Target, a putative DsbA family dithiol-disulfide isomerase from Actinomycetes: MASTSTVTTVDVWLDIVCPWCWIGTRNLAAALDRLPRADRVEVHWRAFELGPGGPERPGRRLAEVMRTEWGFDEEQAAALVARVKAGGRAAGLDLDPENVRPFGTFDAHRVVRLASGHGVAGPVLERLFHAYNIEHADLGGRDVLTSLAAEAGLDPAATEEMWRTGAHADDVRRDRELAAEAGVTGVPSYRVNGGKAVSGALGPDELLSLLREADHG

Starting binder, a nanobody: QVQLQESGGGLVQAGGSLRLSCAASGNIFSNYLMGWYRQAPGKEREFVAGIFLGDLILYADSVKGRFTISRDNAKNTVYLQMNSLKPEDTAVYYCAVLVIYVAPDSEEGVYWGQGTQVTVSS

Here is the predicted structure of the unmutated complex.
């Protein structure tokens, strides 16, 4: 039988406020574009909240936090910013780390989970990453999340129903439990077919190798 | 809740060495930015060294070339190797986790350990 219906699953733990996670999703997409049977790969986007939860509003600007709370001088802050920007440029992203306002990402992850059930998680994730990193939108706001997801193809009626019913809250919490079971302690992390999780923003060649090993080559 | 436990402080003569350790437990993630601060008597707490983003290491100018920070992600432990110690390095040294999300009405941008005393005699 030349055509087996074996499906490779890839769990990807990520958070919206993590710039390496956006880089990671771009690199995964690039690896999948080079994989002969990418149609046999199912990507499962898993929630991993880095900061305290809450849908309220964006926090203080990161540049302000670095200076006033972390006590960084200008050279130290610039070095951190430069490192993030360099990582972004390698992935074709013009990141703006000084001006991000981190937020509680619980509801954003619920939107991504809803989008997964509607086959639009990839576009929704891209839209949310762009809104956070480039547009500095208030992703703690449910009306903002609904509108951004709609731009990426998620029916706003489905999103409004999710807000009303509380759907996907348990899914987000369960994703964190799965991370603990898998030994995932940071993001992005990748796990193929329930195997060993690999952490860090892997490059496209590394991700392709990981996927090819699972595909048996 | 993040819990930080420092060890390795003590009394040492000028020119000597000490190695500080900080074990982190609780809801700690490798994405967290970890480092060391110190507070000398009568002075403000100041940044000493940090390891960020997996590969970016920053030092205060006063310790460059003498102190080395490293991290063991499997153990959630950060180390500070302090060489060529000077009396001016005498301080309480604090392990810290730098908080990225700081709510608009909050001043809690760092999780602090209990501190460990380092005393450098002349």
């Amino acid at each position: 039988m030349a055509s087996t219906s074996t499906v490779t699953t890839v769990d990807v733990w990520l958070d919206i406020v993590c710039p390496w996670c956006w880089i990671g999703t771009r690199n995964l997409a690039a690896a999948l574009d080079r994989l002969p049977r990418a149609d046999r790969v199912e990507v499962h986007w898993r929630a991993f909240e880095l900061g305290p939860g809450g849908p309220e509003r964006p926090g203080r600007r990161l540049a302000e936090v670095m200076r006033t709370e972390w006590g960084f001088d200008e050279e130290q802050a610039a070095a951190l910013v430069a490192r993030v920007k360099a990582g972004g440029r390698a992935a074709g992203l013009d990141l703006d780390p000084e001006n991000v306002r981190p937020f509680g990402t619980f509801d954003a992850h619920r939107v991504v989970r809803l989008a997964s059930g509607h086959g639009v998680a990839g576009p929704v994730l891209e839209r949310l990453f762009h809104a956070y990193n480039i547009e500095h939108a208030d992703l703690g706001g449910r009306d903002v999340l609904t509108s951004l997801a709609a731009e990426a193809g998620l029916d706003p009626a489905a999103t409004e129903e999710m807000w009303r019913t509380g759907a996907h809250a348990d899914d987000v919490r369960r994703d964190r439990e799965l991370a603990a079971e898998a030994g995932v302690t940071g993001v992005p992390s990748y796990r193929v077919n329930g195997g060993k999780a690999v952490s860090g923003a892997l490059g496209p060649d590394e991700l392709l190798s990981l996927l090819r090993e699972a595909d048996h080559g | 809740q993040v819990q930080l436990q420092e060890s390795g402080g003590g009394l040492v003569q000028a020119g000597g060495s000490l190695r500080l350790s900080c074990a982190a437990s609780g809801n700690i993630f490798s994405n967290y930015l970890m480092g060391w601060y110190r507070q000398a008597p009568g002075k403000e707490r100041e940044f000493v060294a940090g390891i960020f983003l997996g590969d970016l290491i920053l030092y205060a100018d006063s310790v460059k070339g003498r102190f080395t920070i490293s991290r063991d992600n499997a153990k959630n432990t950060v180390y500070l190797q302090m060489n060529s110690l000077k009396p001016e390095d005498t301080a309480v040294y604090y392990c810290a986790v730098l908080v990225i999300y700081v709510a608009p009405d909050s001043e809690e941008g760092v999780y602090w350990g209990q501190g460990t005393q380092v005393t450098v005699s002349s």

The site spans target helices bearing W20, W70, Q76, L80 and R83, and loops bearing L50, R60, F72, P102 and T185 to V187. All structures and binding outcomes here come from computation, not experiment. Numbering is sequential along each chain and follows no antibody scheme. Every replacement is made in the binder, on the baseline, meaning the best design so far.

Binder Y101 in CDR3 rests against target G59, P102 and F103, while binder P104 skims target P58 to R60. Suppose Y to R at position 101 and P to M at position 104 were present. Would predicted binding be poorer?

Result: Yes, poorer. R101 only grazes target P102, and M104 meets target R57. Trading a ring for a charged side chain may sacrifice useful nonpolar contact, though losing the rigid proline could also matter.

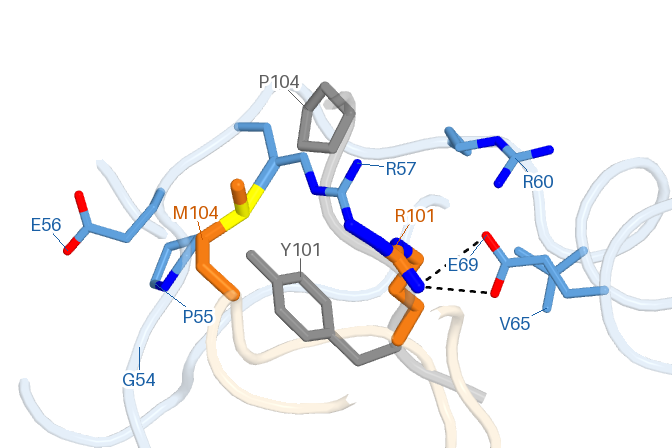
Y to R at position 101 and P to M at position 104 near target P55, R57 and R60, with old side chains gray, new ones orange and target residues blue. Here and below, any dashes link polar atoms that lie close in one sampled model; the text follows the consensus of the predictions, so the two can differ.

Binder L33 in CDR1 touches target W70, and binder F52 in CDR2 touches target F72. Is the predicted effect on affinity of L to K at position 33 with F to I at position 52 positive, negative or null?

Result: Strongly negative. K33 hydrogen-bonds to the target W70 backbone and I52 still meets target F72, but the binder shifts and its Y37 loses hold of W70. This aromatic patch probably accommodates a charge poorly.

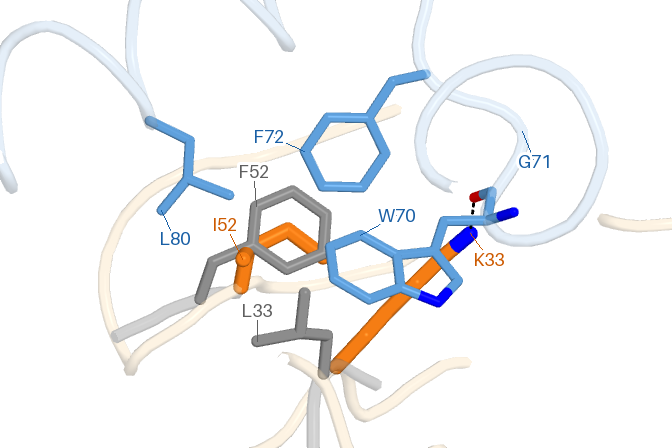
L to K at position 33 and F to I at position 52 beside target W70 and F72.

Binder S30 shares a backbone hydrogen bond with target T185, and binder Y101 lies against target P102 and F103. Would S to Y at position 30 with Y to L at position 101 hurt the modelled grip?

Result: No, it should hold steady. Y30 leans on target T185 without that bond, and L101 keeps target P102 and F103 while adding G51 and P55. A nonpolar side chain seems able to substitute for the ring here.

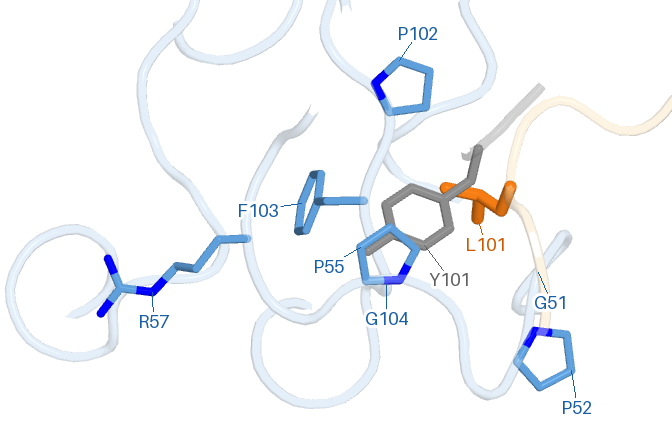
Y to L at position 101 among target G51, P55, P102 and F103.

Binder N31 in CDR1 nestles against target L50, G186 and V187, hydrogen-bonding to the V187 backbone. Binder L58 touches target F72 and Q76. Do N to Q at position 31 and L to M at position 58 leave the target more firmly bound in the model?

Result: No, less firmly. Q31 loses the bond and merely brushes the target loop, while M58 keeps only target Q76. Glutamine may be too long to place its amide where asparagine does.

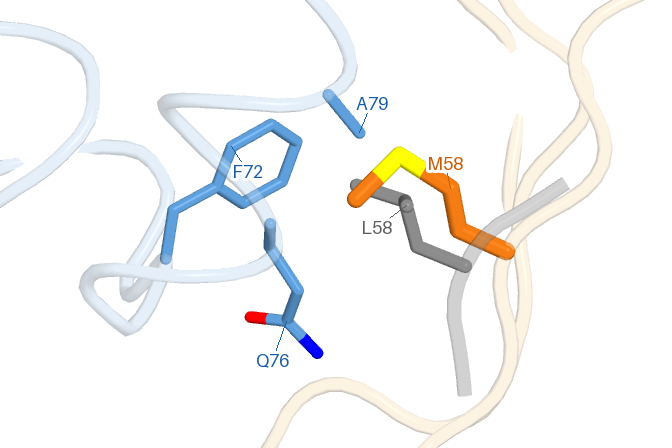
L to M at position 58 beside target F72, Q76 and A79.

Binder I100 contacts target W70 and P102, and binder S106 grazes target R60. Suppose I to L at position 100 and S to Y at position 106 were present. Would the candidate be a poorer predicted binder?

Result: No, about as good as before. L100 retains both partners and adds target V17, while Y106 finds no lasting contact. Swapping similar hydrophobic side chains likely changes little.

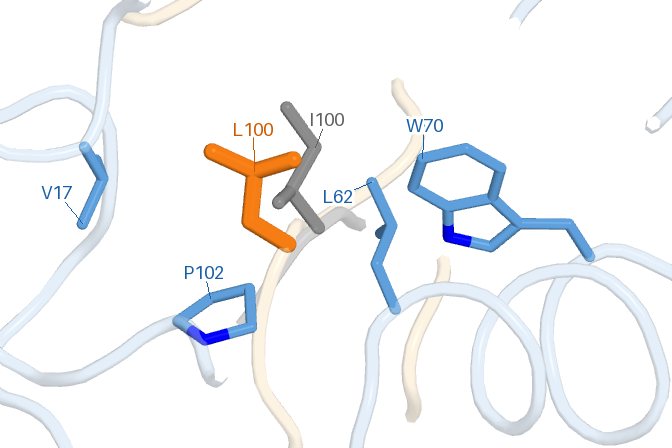
I to L at position 100 near target V17, W70 and P102.

Binder L58 sits on target F72 and Q76, and binder Y101 on target G59, P102 and F103. How do L to M at position 58 and Y to F at position 101 affect computed affinity?

Result: The effect is null. M58 keeps its partners and adds target A79, and F101 meets target V17, L50, G51 and P102. The tyrosine hydroxyl appears dispensable. Methionine's tolerance here also points toward Q31 as the earlier problem.

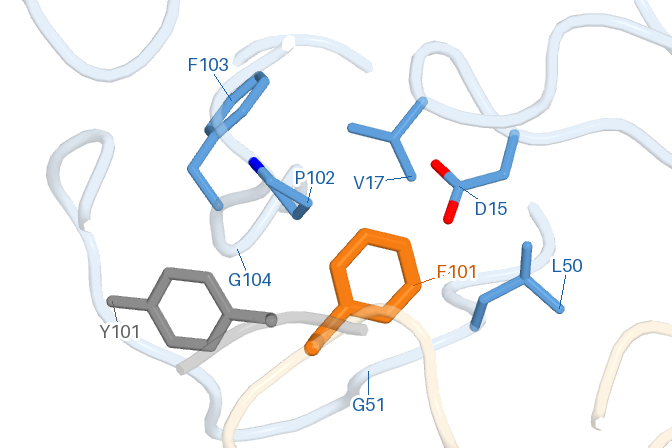
Y to F at position 101 among target V17, L50, G51 and P102.

Binder L56 in CDR2 lies along target L80 and R83, with binder Y101 still by target P102. Would L to Y at position 56 with Y to F at position 101 hurt the predicted grip?

Result: Yes, it would weaken it. Y56 keeps both partners and hydrogen-bonds to the target A79 backbone, while F101 sits much as in the previous candidate. These contacts do not explain the decline, although suspicion falls on the bulkier Y56.

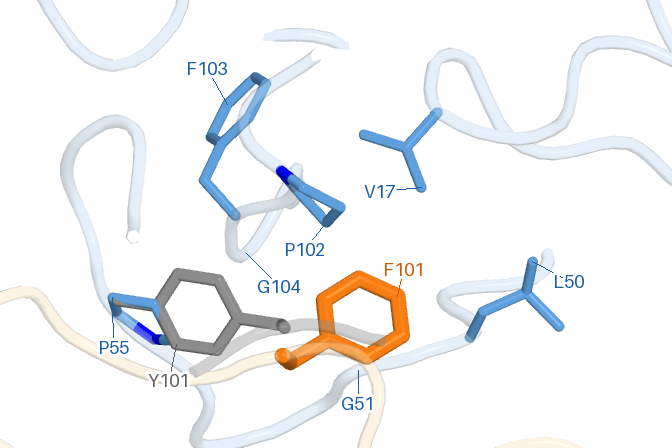
Y to F at position 101 near target V17, L50, P102 and F103.

Binder G54 in CDR2 has no stable partner, while binder Y101 touches target G59, P102 and F103. Do G to Q at position 54 and Y to F at position 101 leave the target more firmly bound in the model?

Result: Yes, more firmly, and this candidate becomes the baseline. Q54 makes no lasting contact, but the binder repositions. F101 meets target V17 and P19, binder L56 reaches target A79, and the binder Y59 backbone hydrogen-bonds to target Q76. Since F101 brought no gain in earlier pairings, Q54 may help indirectly by reshaping its loop, but neither is tested alone.

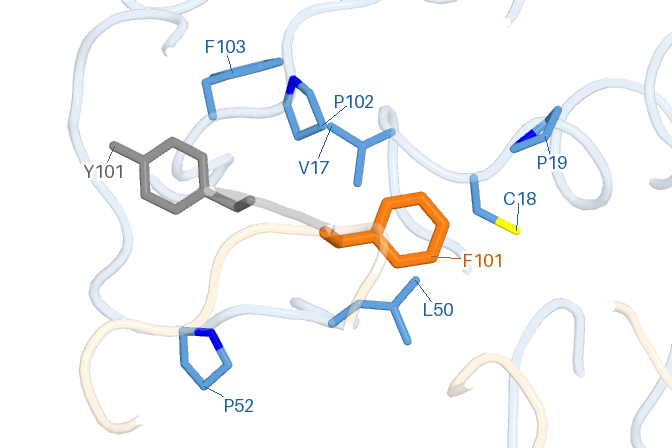
Y to F at position 101 near target V17, P19 and P102.

In this baseline, binder F52 lacks a steady partner and binder I100 touches target W70. Suppose F to L at position 52 and I to P at position 100 were present. Would predicted binding be poorer?

Result: No, about the same. L52 skims target L80 and P100 stays against target W70. Nonpolar contact at position 100 seems to matter more than exact shape.

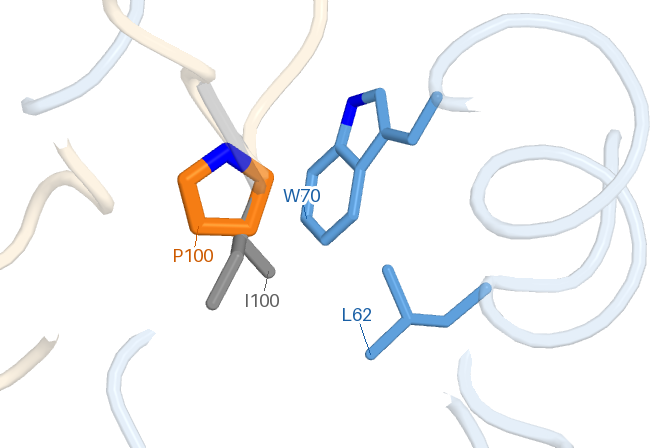
I to P at position 100 beside target L62 and W70.

Binder D55 forms a salt bridge with target R83, and binder L98 rests on target W70 and F72. Is the predicted effect of D to S at position 55 with L to R at position 98 positive, negative or null?

Result: Strongly negative. S55 offers target R83 only a hydrogen bond. R98 bonds to the target E69 backbone and keeps W70 but loses F72, and the binder moves. The missing charge pair and a new charge against the aromatic patch could each be responsible.

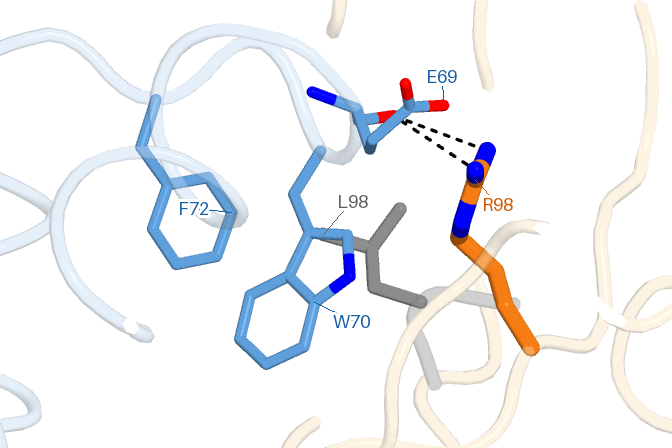
L to R at position 98 beside target E69, W70 and F72.

Binder F29 contacts target F48, T185 and G186, while binder P104 has no regular partner. Would F to L at position 29 with P to T at position 104 hurt the modelled grip?

Result: No, it should hold steady. L29 preserves those contacts and T104 grazes target V65. Leucine apparently covers this spot well enough.

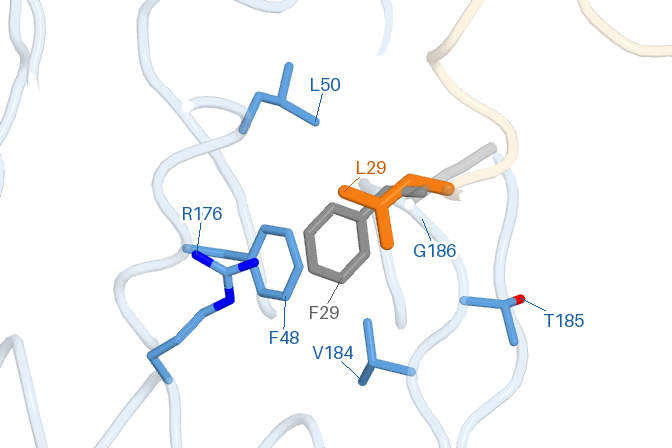
F to L at position 29 near target F48, T185 and G186.

Binder N31 touches target L50 and hydrogen-bonds to the target V187 backbone, whereas binder A103 has no steady contact. Do N to F at position 31 and A to D at position 103 leave the target more firmly bound in the model?

Result: No, less firmly. F31 keeps only target L50, D103 brushes target P55, and the binder shifts, separating its F29 and S30 from target T185. Phenylalanine cannot supply the amide's hydrogen bond, a likely cause.

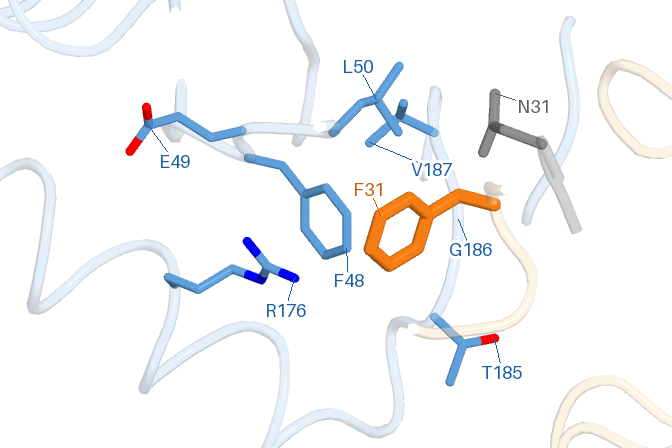
N to F at position 31 near target L50 and V187.

Binder F29 lies against target F48, T185 and G186, and binder F101 against target V17 and P19. Suppose F to W at position 29 and F to L at position 101 were present. Would predicted binding be poorer?

Result: Yes, poorer. Both new residues make only glancing contact, and the binder moves, pulling its N31 and Y32 off target L50. Tryptophan may be too large. Leucine, tolerated earlier at 101, may also suit this baseline less well.

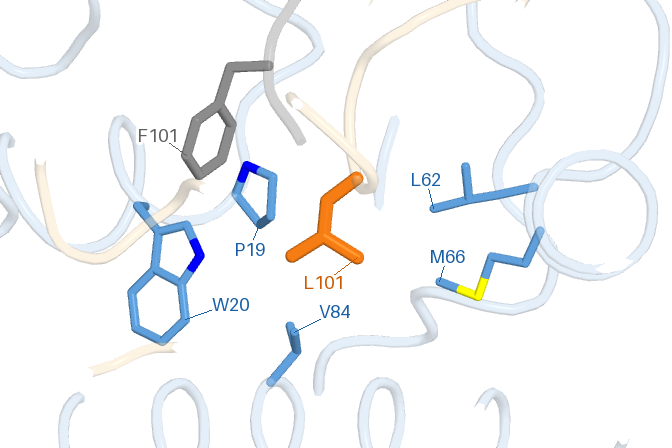
F to L at position 101 near target P19 and W20, with the old binder overlaid on the new pose.

Binder Y32 hydrogen-bonds to the target L50 backbone, and binder L53 touches target W20. How do Y to V at position 32 and L to N at position 53 affect computed affinity?

Result: The effect is null. V32 has no lasting contact and N53 only skims target W20. Fresh contacts elsewhere, including binder F52 with target R83 and binder I100 with target L80, may compensate.

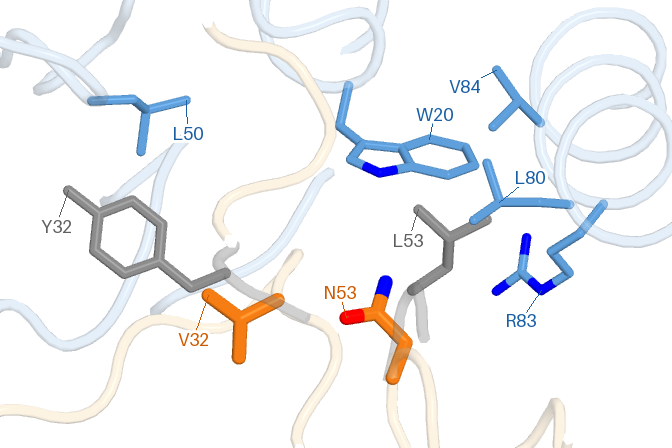
Y to V at position 32 and L to N at position 53 near target W20 and L50.

In CDR3, binder V99 grazes target W70 and binder A103 has no stable partner. Would V to N at position 99 with A to D at position 103 hurt the predicted grip?

Result: No, it would improve it, and both replacements join the baseline. N99 rests on target L50 and hydrogen-bonds to its backbone, while binder Y32 gives up its own bond there. D103 touches target P55 and forms a salt bridge with target R60, and binder E107 gains a backbone bond with target P52. These polar pairings plausibly secure CDR3. D103 formed no such bridge alongside F31, so its value probably depends on context.

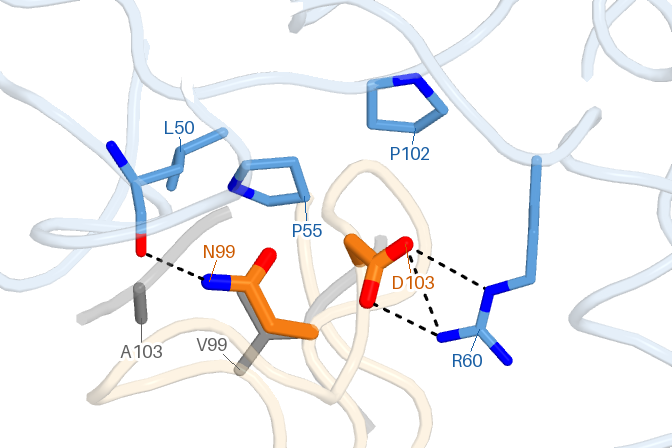
V to N at position 99 and A to D at position 103 near target L50, P55 and R60, with the old binder overlaid on the new pose.

Binder N31 still holds target L50 and V187, and binder L53 touches target W20 and R83. Do N to F at position 31 and L to W at position 53 leave the target more firmly bound in the model?

Result: No, less firmly. W53 reaches target W20, L80 and V84, but F31 loses steady contact and the binder shifts. Every candidate replacing N31 loses the bond to target V187 and fares worse, suggesting that this asparagine is an anchor.

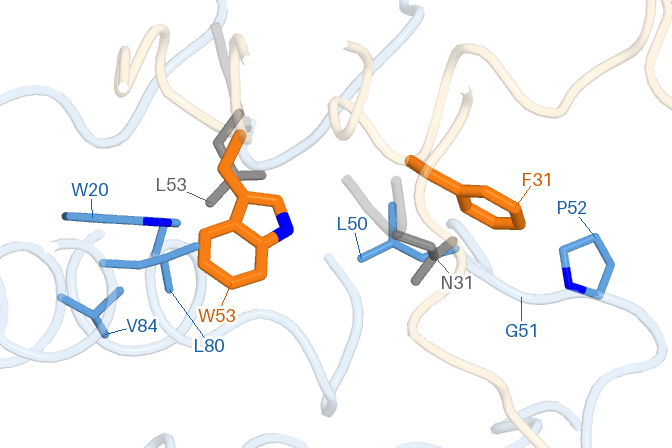
N to F at position 31 and L to W at position 53 near target W20, L50 and L80, with the old binder overlaid on the new pose.

Binder F101 now contacts target P19, W20 and V84, and binder S106 touches target G51. Suppose F to Y at position 101 and S to D at position 106 were present. Would predicted binding be poorer?

Result: No, about as good as before. Y101 moves to target V17 and L50, and D106 meets target P55. Either ring seems able to find nonpolar partners, and the baseline stands.

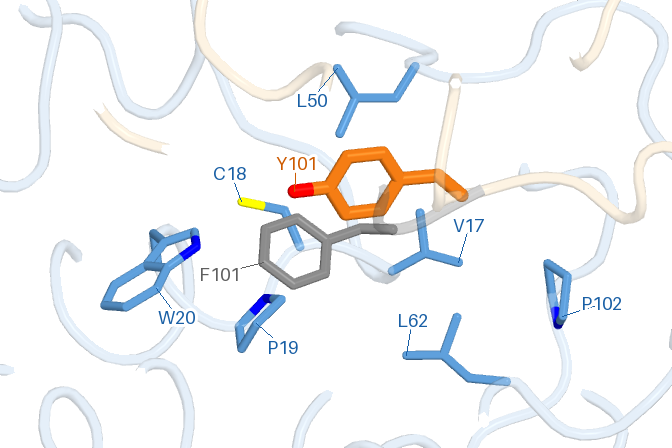
F to Y at position 101 among target V17, P19, W20 and L50.

The best design carries G to Q at position 54, V to N at position 99, Y to F at position 101 and A to D at position 103. Its interface is modelled with confidence, and it is predicted to bind better than the starting nanobody.

Final sequence: QVQLQESGGGLVQAGGSLRLSCAASGNIFSNYLMGWYRQAPGKEREFVAGIFLQDLILYADSVKGRFTISRDNAKNTVYLQMNSLKPEDTAVYYCAVLNIFVDPDSEEGVYWGQGTQVTVSS

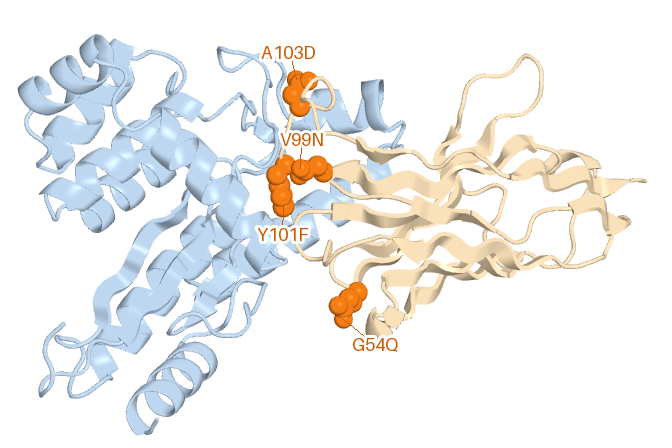
The final complex, with the target pale blue, the binder pale orange and side chains that differ from the start as orange spheres.

The predictions favor a nonpolar center with well-placed polar partners around it, although paired replacements leave individual credit uncertain. Target W70 and F72 suit hydrophobic side chains at binder positions 33, 98 and 100, supported by framework Y37 and F47. The target surface formed by P19, W20, L80 and V84 receives binder F52, L56 and a ring at 101.

Around this center, the models favor asparagine at binder positions 31 and 99, bonding to the target backbone at V187 and L50. They also favor acidic partners for the target's arginines: binder D55 for R83, D103 and D105 for R60, and E108 for R176. Binder Q54 is worth retaining, though its role is unexplained.

The predictions argue against replacing binder N31 or D55, placing positive charges at 33, 98 or 101, and enlarging 29 to tryptophan or 56 to tyrosine. The largest predicted losses accompany a positive charge beside target W70, even when it makes a new hydrogen bond.